Designing a minibinder for a Streptomyces Ryr domain protein

A tryptophan beside an arginine-rich loop marks this site on the target, a ryanodine receptor Ryr domain-containing protein from Streptomyces. Every structure and binding effect here is computed, and none is an experimental measurement.

The target sequence is MRRAGRQPWTPPPTGTADVKVPDSLHALIEILAEEAHDNWARQRLSEGWRYGRRLSRRGKTHPLLVPYRELTHEQQEADRVVAMGSVKVILRHGYTLQEPAGR

The starting 74-residue minibinder is NKKLKKKKRYELGDDISVEFTPTLEKDTETGEITSSIKAEHSGPLNDDILDDADMAYEEYMKIFNYYYQKLASQ

Folding the sequences together gives this model.
Amino acid sequence: MRRAGRQPWTPPPTGTADVKVPDSLHALIEILAEEAHDNWARQRLSEGWRYGRRLSRRGKTHPLLVPYRELTHEQQEADRVVAMGSVKVILRHGYTLQEPAGR
Amino acid sequence: NKKLKKKKRYELGDDISVEFTPTLEKDTETGEITSSIKAEHSGPLNDDILDDADMAYEEYMKIFNYYYQKLASQ
Repeated sequence: MRRAGRQPWTPPPTGTADVKVPDSLHALIEILAEEAHDNWARQRLSEGWRYGRRLSRRGKTHPLLVPYRELTHEQQEADRVVAMGSVKVILRHGYTLQEPAGR
Repeated sequence: NKKLKKKKRYELGDDISVEFTPTLEKDTETGEITSSIKAEHSGPLNDDILDDADMAYEEYMKIFNYYYQKLASQ
């Protein structure tokens, strides 16, 4: 006889829907999105995964183990959503983000 | 740039795939979003293919969440 499972926890809403991100920070969002992808890929590669057209857990092949620029627009947008969310939280909590001088 | 794509197909083997089709709808009066994902398999199924399809679903959810947030922000 199996026990009933726990009630799943869900995170509260972040409350950042109304945060506006200046256009000047879109380059930062791209940098963060690529780094997030690369960190994910590094972890997969360290676990023995390699690029393959098939998505296979047994074979440890994953079609997204490619450079970020070779991802489709939709796949890059998924990474940008995460990066954007982080930036919005930073701004919501009163921090500021400034572009590097001369850029 | 490319238009937003809703459907996504994942290859799992020779002539074996799964395709996810989202349904996303926002109530114009309340702003509530209803959503679902339909999975359609092509080719033979076994436990290994179903495990791979579950992993494909996890990847699709990242793209689905992008679509969801885009709709929510309108």

Initially, binder residues E11, D14, D48 and D52 meet the target's loop from R53 to R58. Along the binder's helix, M55 lies against the target's W49, E59 against its H62, and Y66 against its E77 and V81. Each round makes one or more swaps in the template, the best binder so far.

What happens with E11R, at a strand position that forms a salt bridge with target R53 and a backbone hydrogen bond with L55? Predicted affinity falls, and the swap is dropped. No reliable pose emerges, perhaps because arginine repels the positive loop.

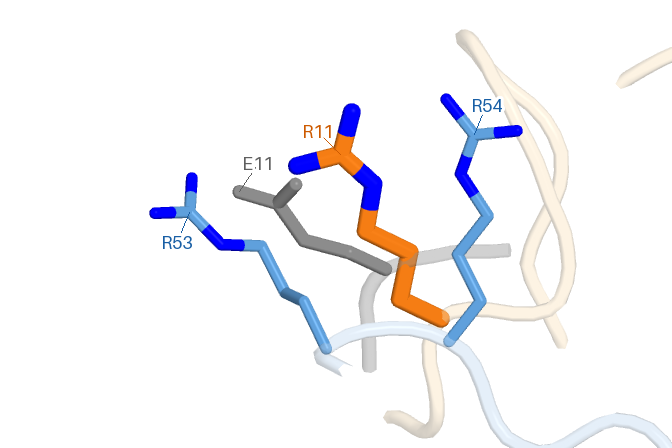
E11R near target R53 and R54, with the old side chain gray, the new one orange and target residues blue. The close-ups each come from a single predicted structure, whose polar contacts are dashed; the text goes by what most predictions agree on, which may be fewer bonds.

How about I63L+Q69N, where the helix's I63 grazes target E74, Q75 and A78, and Q69 grazes target V81? The pair is computed to be unfavorable. The binder's placement becomes uncertain, and neither swap can be blamed alone.

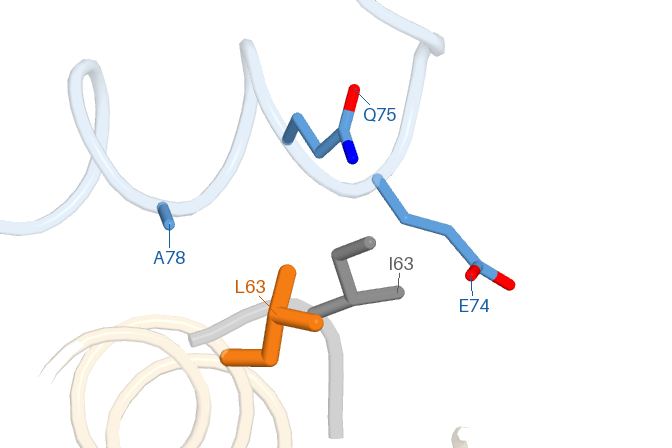
I63L beside target E74, Q75 and A78.

What does D14Y do to a binder loop whose aspartate forms a salt bridge with target R54? It is predicted to boost binding and joins the template. Y14 hydrogen-bonds to target R58, while binder D15 takes over the bridge, L12 gains a backbone hydrogen bond to target R54, and I63 settles against target E74. The benefit may come from this wider adjustment.

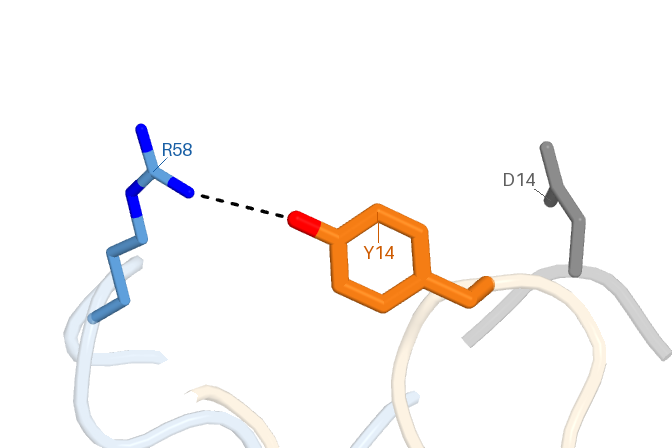
D14Y and target R58, with the old binder laid onto the new pose.

What follows from D51W+E59A, given that D51 pairs with target R57 and E59 hydrogen-bonds to target H62? Predicted affinity falls sharply. No dependable pose remains, plausibly because both polar links are removed, though their separate costs are unknown.

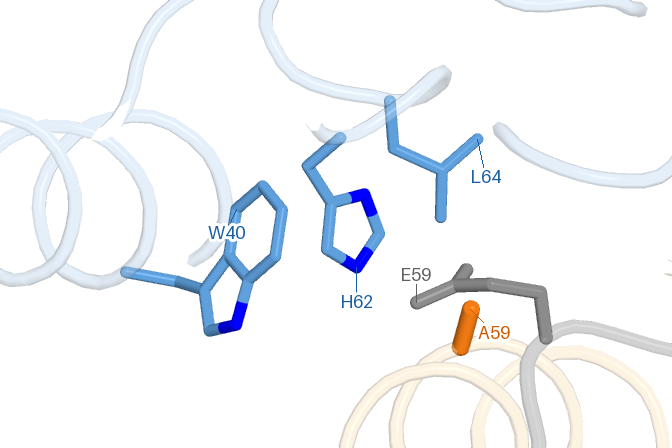
E59A with target W40, H62 and L64.

Where does A56I+Y66L lead, when A56 brushes target L55 and Y66 rests on target E77 and V81? The predicted effect is strongly negative. The complex is unresolved; crowding by isoleucine or loss of the aromatic ring could be responsible.

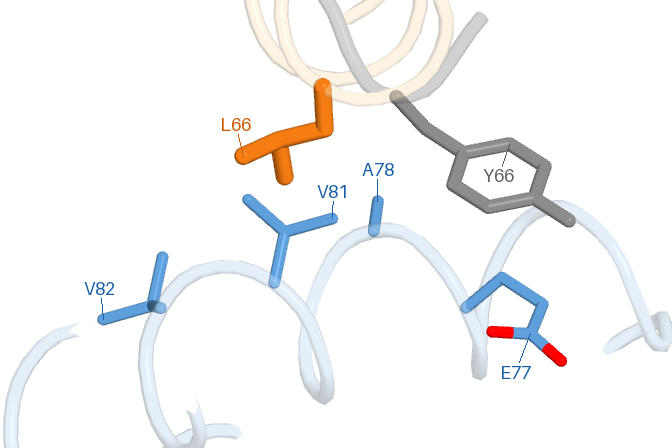
Y66L, laid onto the earlier pose, with target E77, A78, V81 and V82.

What of M55E, replacing a methionine nestled against target W49, L55 and R57? It is predicted to diminish binding greatly, so methionine stays. The variant has no convincing placement, and in this template the new charge may lack a well-positioned partner.

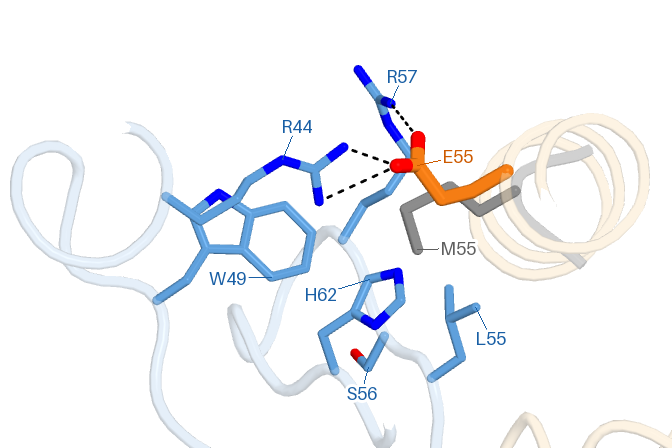
M55E among target R44, W49, L55, S56, R57 and H62.

How does D15W+Y67K fare, with D15 bridging to target R54 and Y67 lying against and hydrogen-bonding to target E74? The combination is computed to be highly unfavorable. It yields no trustworthy pose, and losing either attachment might explain that.

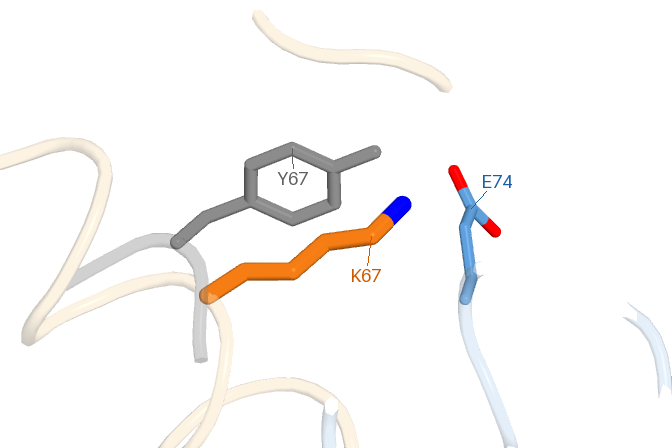
Y67K, laid onto the earlier pose, near target E74.

What comes of K8H, at a strand lysine that only skims target E74? Predicted affinity rises substantially, and the template now carries K8H+D14Y. H8 hydrogen-bonds to E74, although the binder's L12 and D15 lose their links to target R54, and Y14 its bond to target R58. The shorter, less flexible histidine may hold a donor in place better than lysine does.

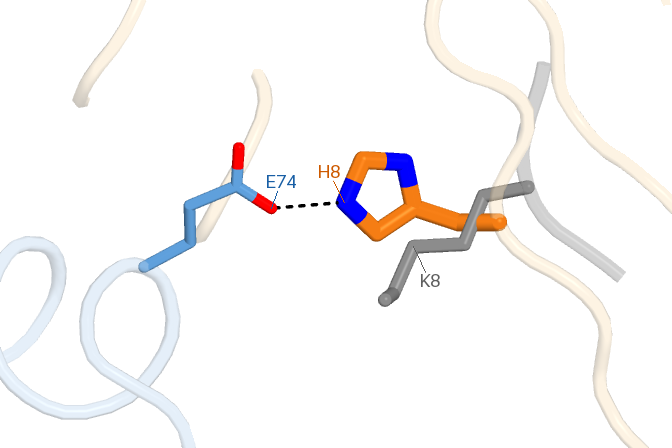
K8H beside target E74.

Does L50R matter, at a helix position with no lasting target contact? The predicted effect is about neutral, and the swap is not kept. Binder L12 regains its backbone bond to target R54, but the arginine finds no steady partner, which probably explains the indifference.

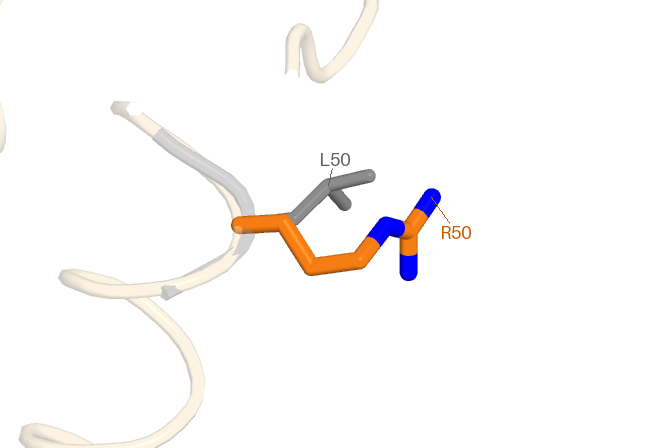
L50R, with no target residue close enough to draw.

And K62M, where the lysine lightly meets target W40 and A78? Predicted affinity falls steeply. Methionine makes similarly faint contact with target A78 and V82, so the contacts do not explain the size of the loss.

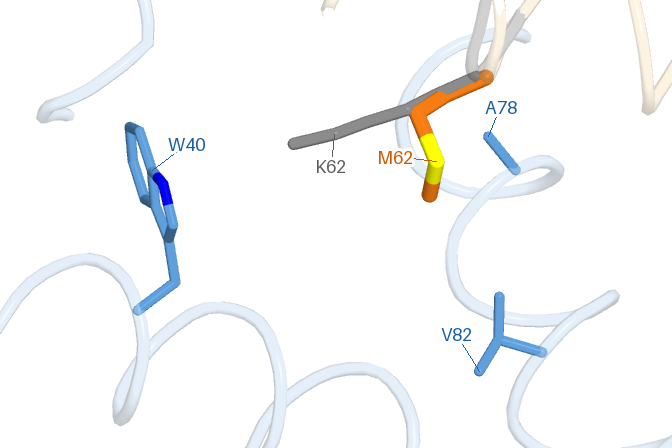
K62M with target W40, A78 and V82.

What does L12Y bring to a strand position that brushes target R54 and L55? It is computed to be very unfavorable. The model cannot place the binder reliably; the larger ring may fit poorly against the target's loop.

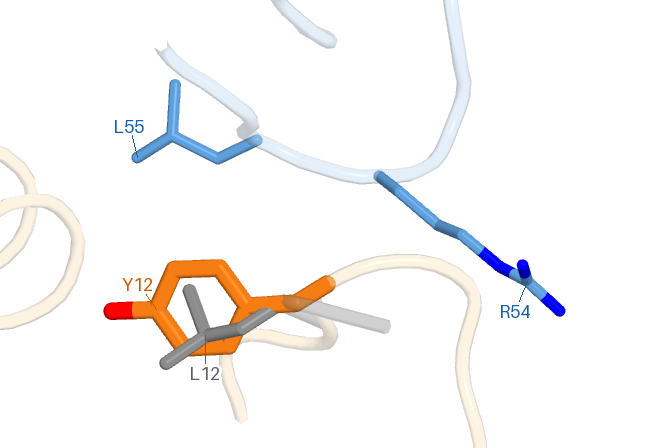
L12Y, laid onto the earlier pose, near target R54 and L55.

How does I63M turn out, when the isoleucine only just reaches target E74, Q75 and A78? The predicted effect is strongly negative. Methionine actually sits more closely against E74 and Q75, so more contact need not help. Isoleucine's compact, branched shape may suit this spot better.

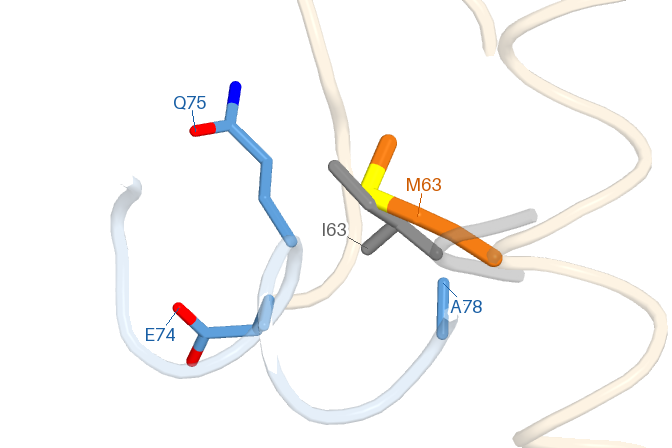
I63M with target E74, Q75 and A78.

What about P22M+M55E, changing a strand proline with no stable target contact and the methionine lying on target W49, L55, S56 and R57? Predicted affinity rises, and both swaps enter the template. M22 finds no steady partner, while E55 forms salt bridges with target R44 and R57 and still rests on W49 and L55. Binder E58 also pairs with target R44, L12 and D15 reconnect with target R54, and K6 loses its bridge to target E74. Charge pairing plausibly helps, but M55E alone was computed to be highly unfavorable earlier. The difference could lie in P22M, the intervening K8H, or both.

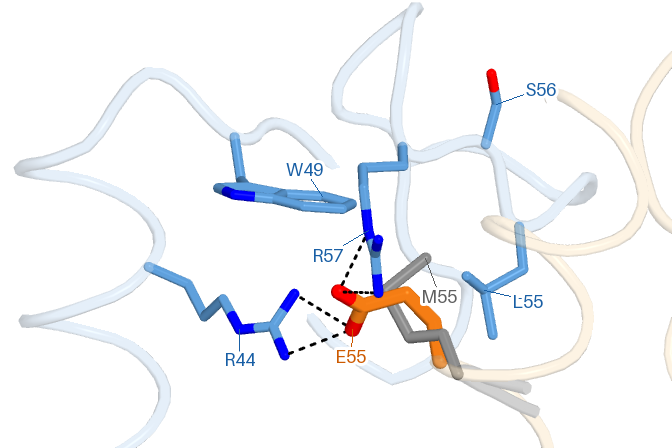
M55E among target R44, W49, L55, S56 and R57.

What does I63M do in this template, where isoleucine sits firmly against target E74 and Q75? Again it is predicted to diminish binding greatly. Methionine keeps only the E74 contact, and the repeated result suggests that shape matters here.

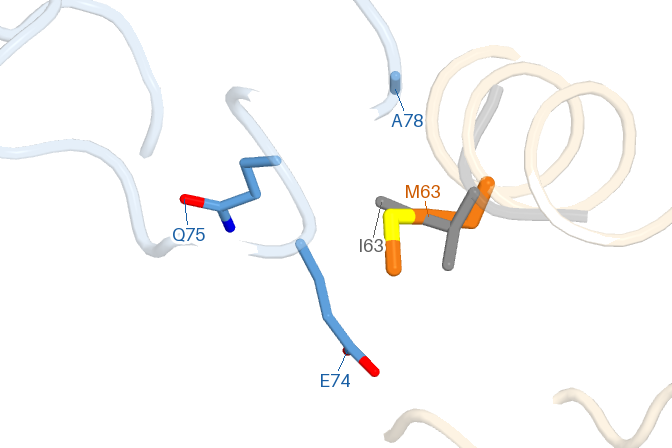
I63M beside target E74, Q75 and A78.

What if E55D shortens the acid that pairs with target R44 and R57 and lies on W49 and L55? Predicted affinity is essentially unchanged, and E55 stays. D55 keeps target L55 and R57 but loses R44 and W49. Binder E58, Y66 and Q69 also let go of target R44, A78 and V81, respectively. The retained contacts may be the more important ones.

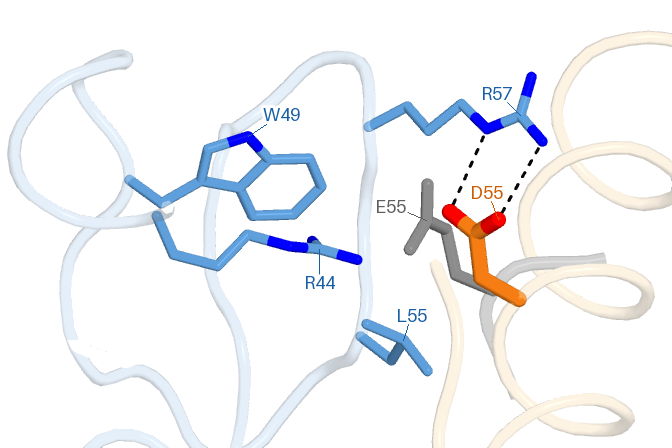
E55D with target R44, W49, L55 and R57.

How about E59M, where glutamate hydrogen-bonds to target H62 and leans on H62 and L64? The swap is computed to be unfavorable. Methionine touches both residues but loses the hydrogen bond, a likely cost. Binder L12 and D15 also lose their links to target R54, and D51 no longer lies snugly on target R57.

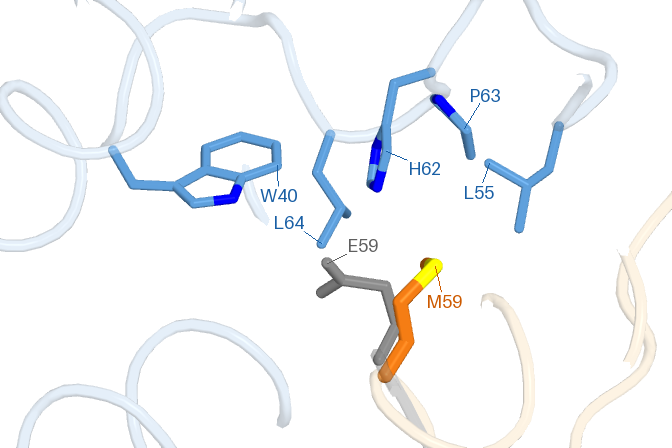
E59M with target W40, L55, H62, P63 and L64.

What results from K6F+D51T, when K6 grazes target E74 and D51 forms a salt bridge with target R57? Predicted affinity falls a long way. No credible pose is found. Losing the bridge is a possible cause, but this round does not isolate it.

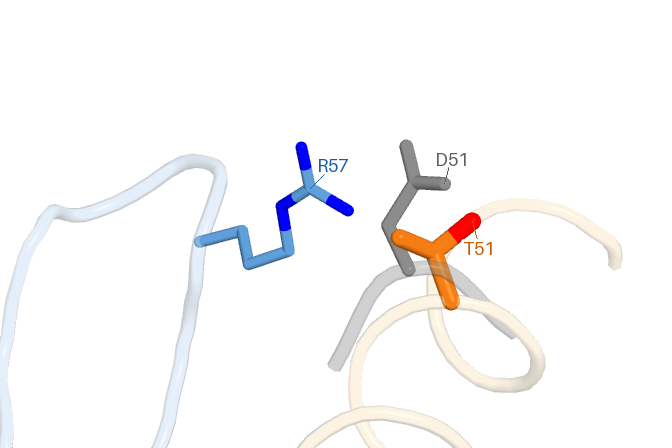
D51T beside target R57.

What happens with L12K, at the leucine that makes a backbone hydrogen bond to target R54? The predicted effect is strongly negative. The pose is uncertain, and lysine may be repelled by the nearby arginines. Since tyrosine also fared badly, leucine's size and nonpolar character may both count.

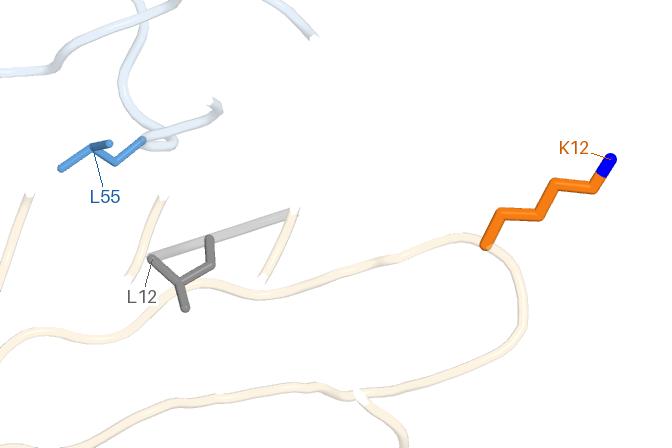
L12K, laid onto the earlier pose, near target L55.

The best design overall carries K8H+D14Y+P22M+M55E. Its interface is modelled with confidence, and its predicted binding is far better than that of the starting design.

Its sequence is NKKLKKKHRYELGYDISVEFTMTLEKDTETGEITSSIKAEHSGPLNDDILDDADEAYEEYMKIFNYYYQKLASQ

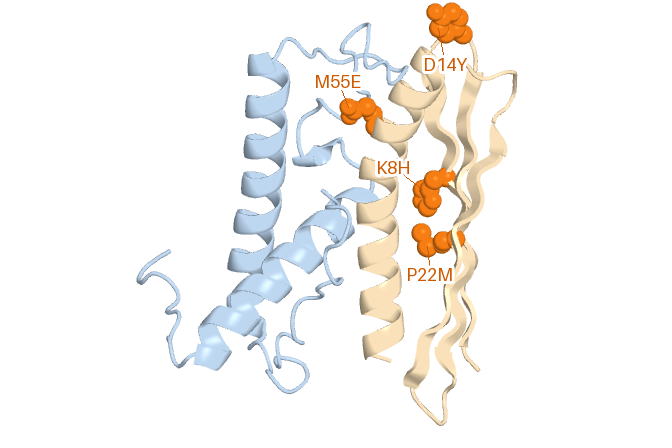
The whole final complex, with the target pale blue, the binder pale orange and side chains changed from the start as orange spheres.

The predictions favor a binder that offers acids to this target's arginines: D15 to R54, D48 to R58, D51 and E55 to R57, and E55 and E58 to R44. At binder position 55, glutamate and aspartate do about equally well, but an acid is favored only in designs that also carry H8 and M22. The binder's E11 and L12 hold the target's loop through backbone hydrogen bonds, with D52 bonding to that loop from the helix.

Elsewhere, the predictions favor hydrogen-bonding side chains, with binder H8 and Y67 facing target E74 and binder E59 facing target H62. They also favor keeping the binder's branched I63, aromatic Y66 and K62 against the target's helical surface, although the evidence for Y66 and Y67, as for D15 and D51, comes from paired swaps. They argue against positive charge at binder positions 11 and 12, a bulky ring at 12, and methionine at 59, 62 or 63.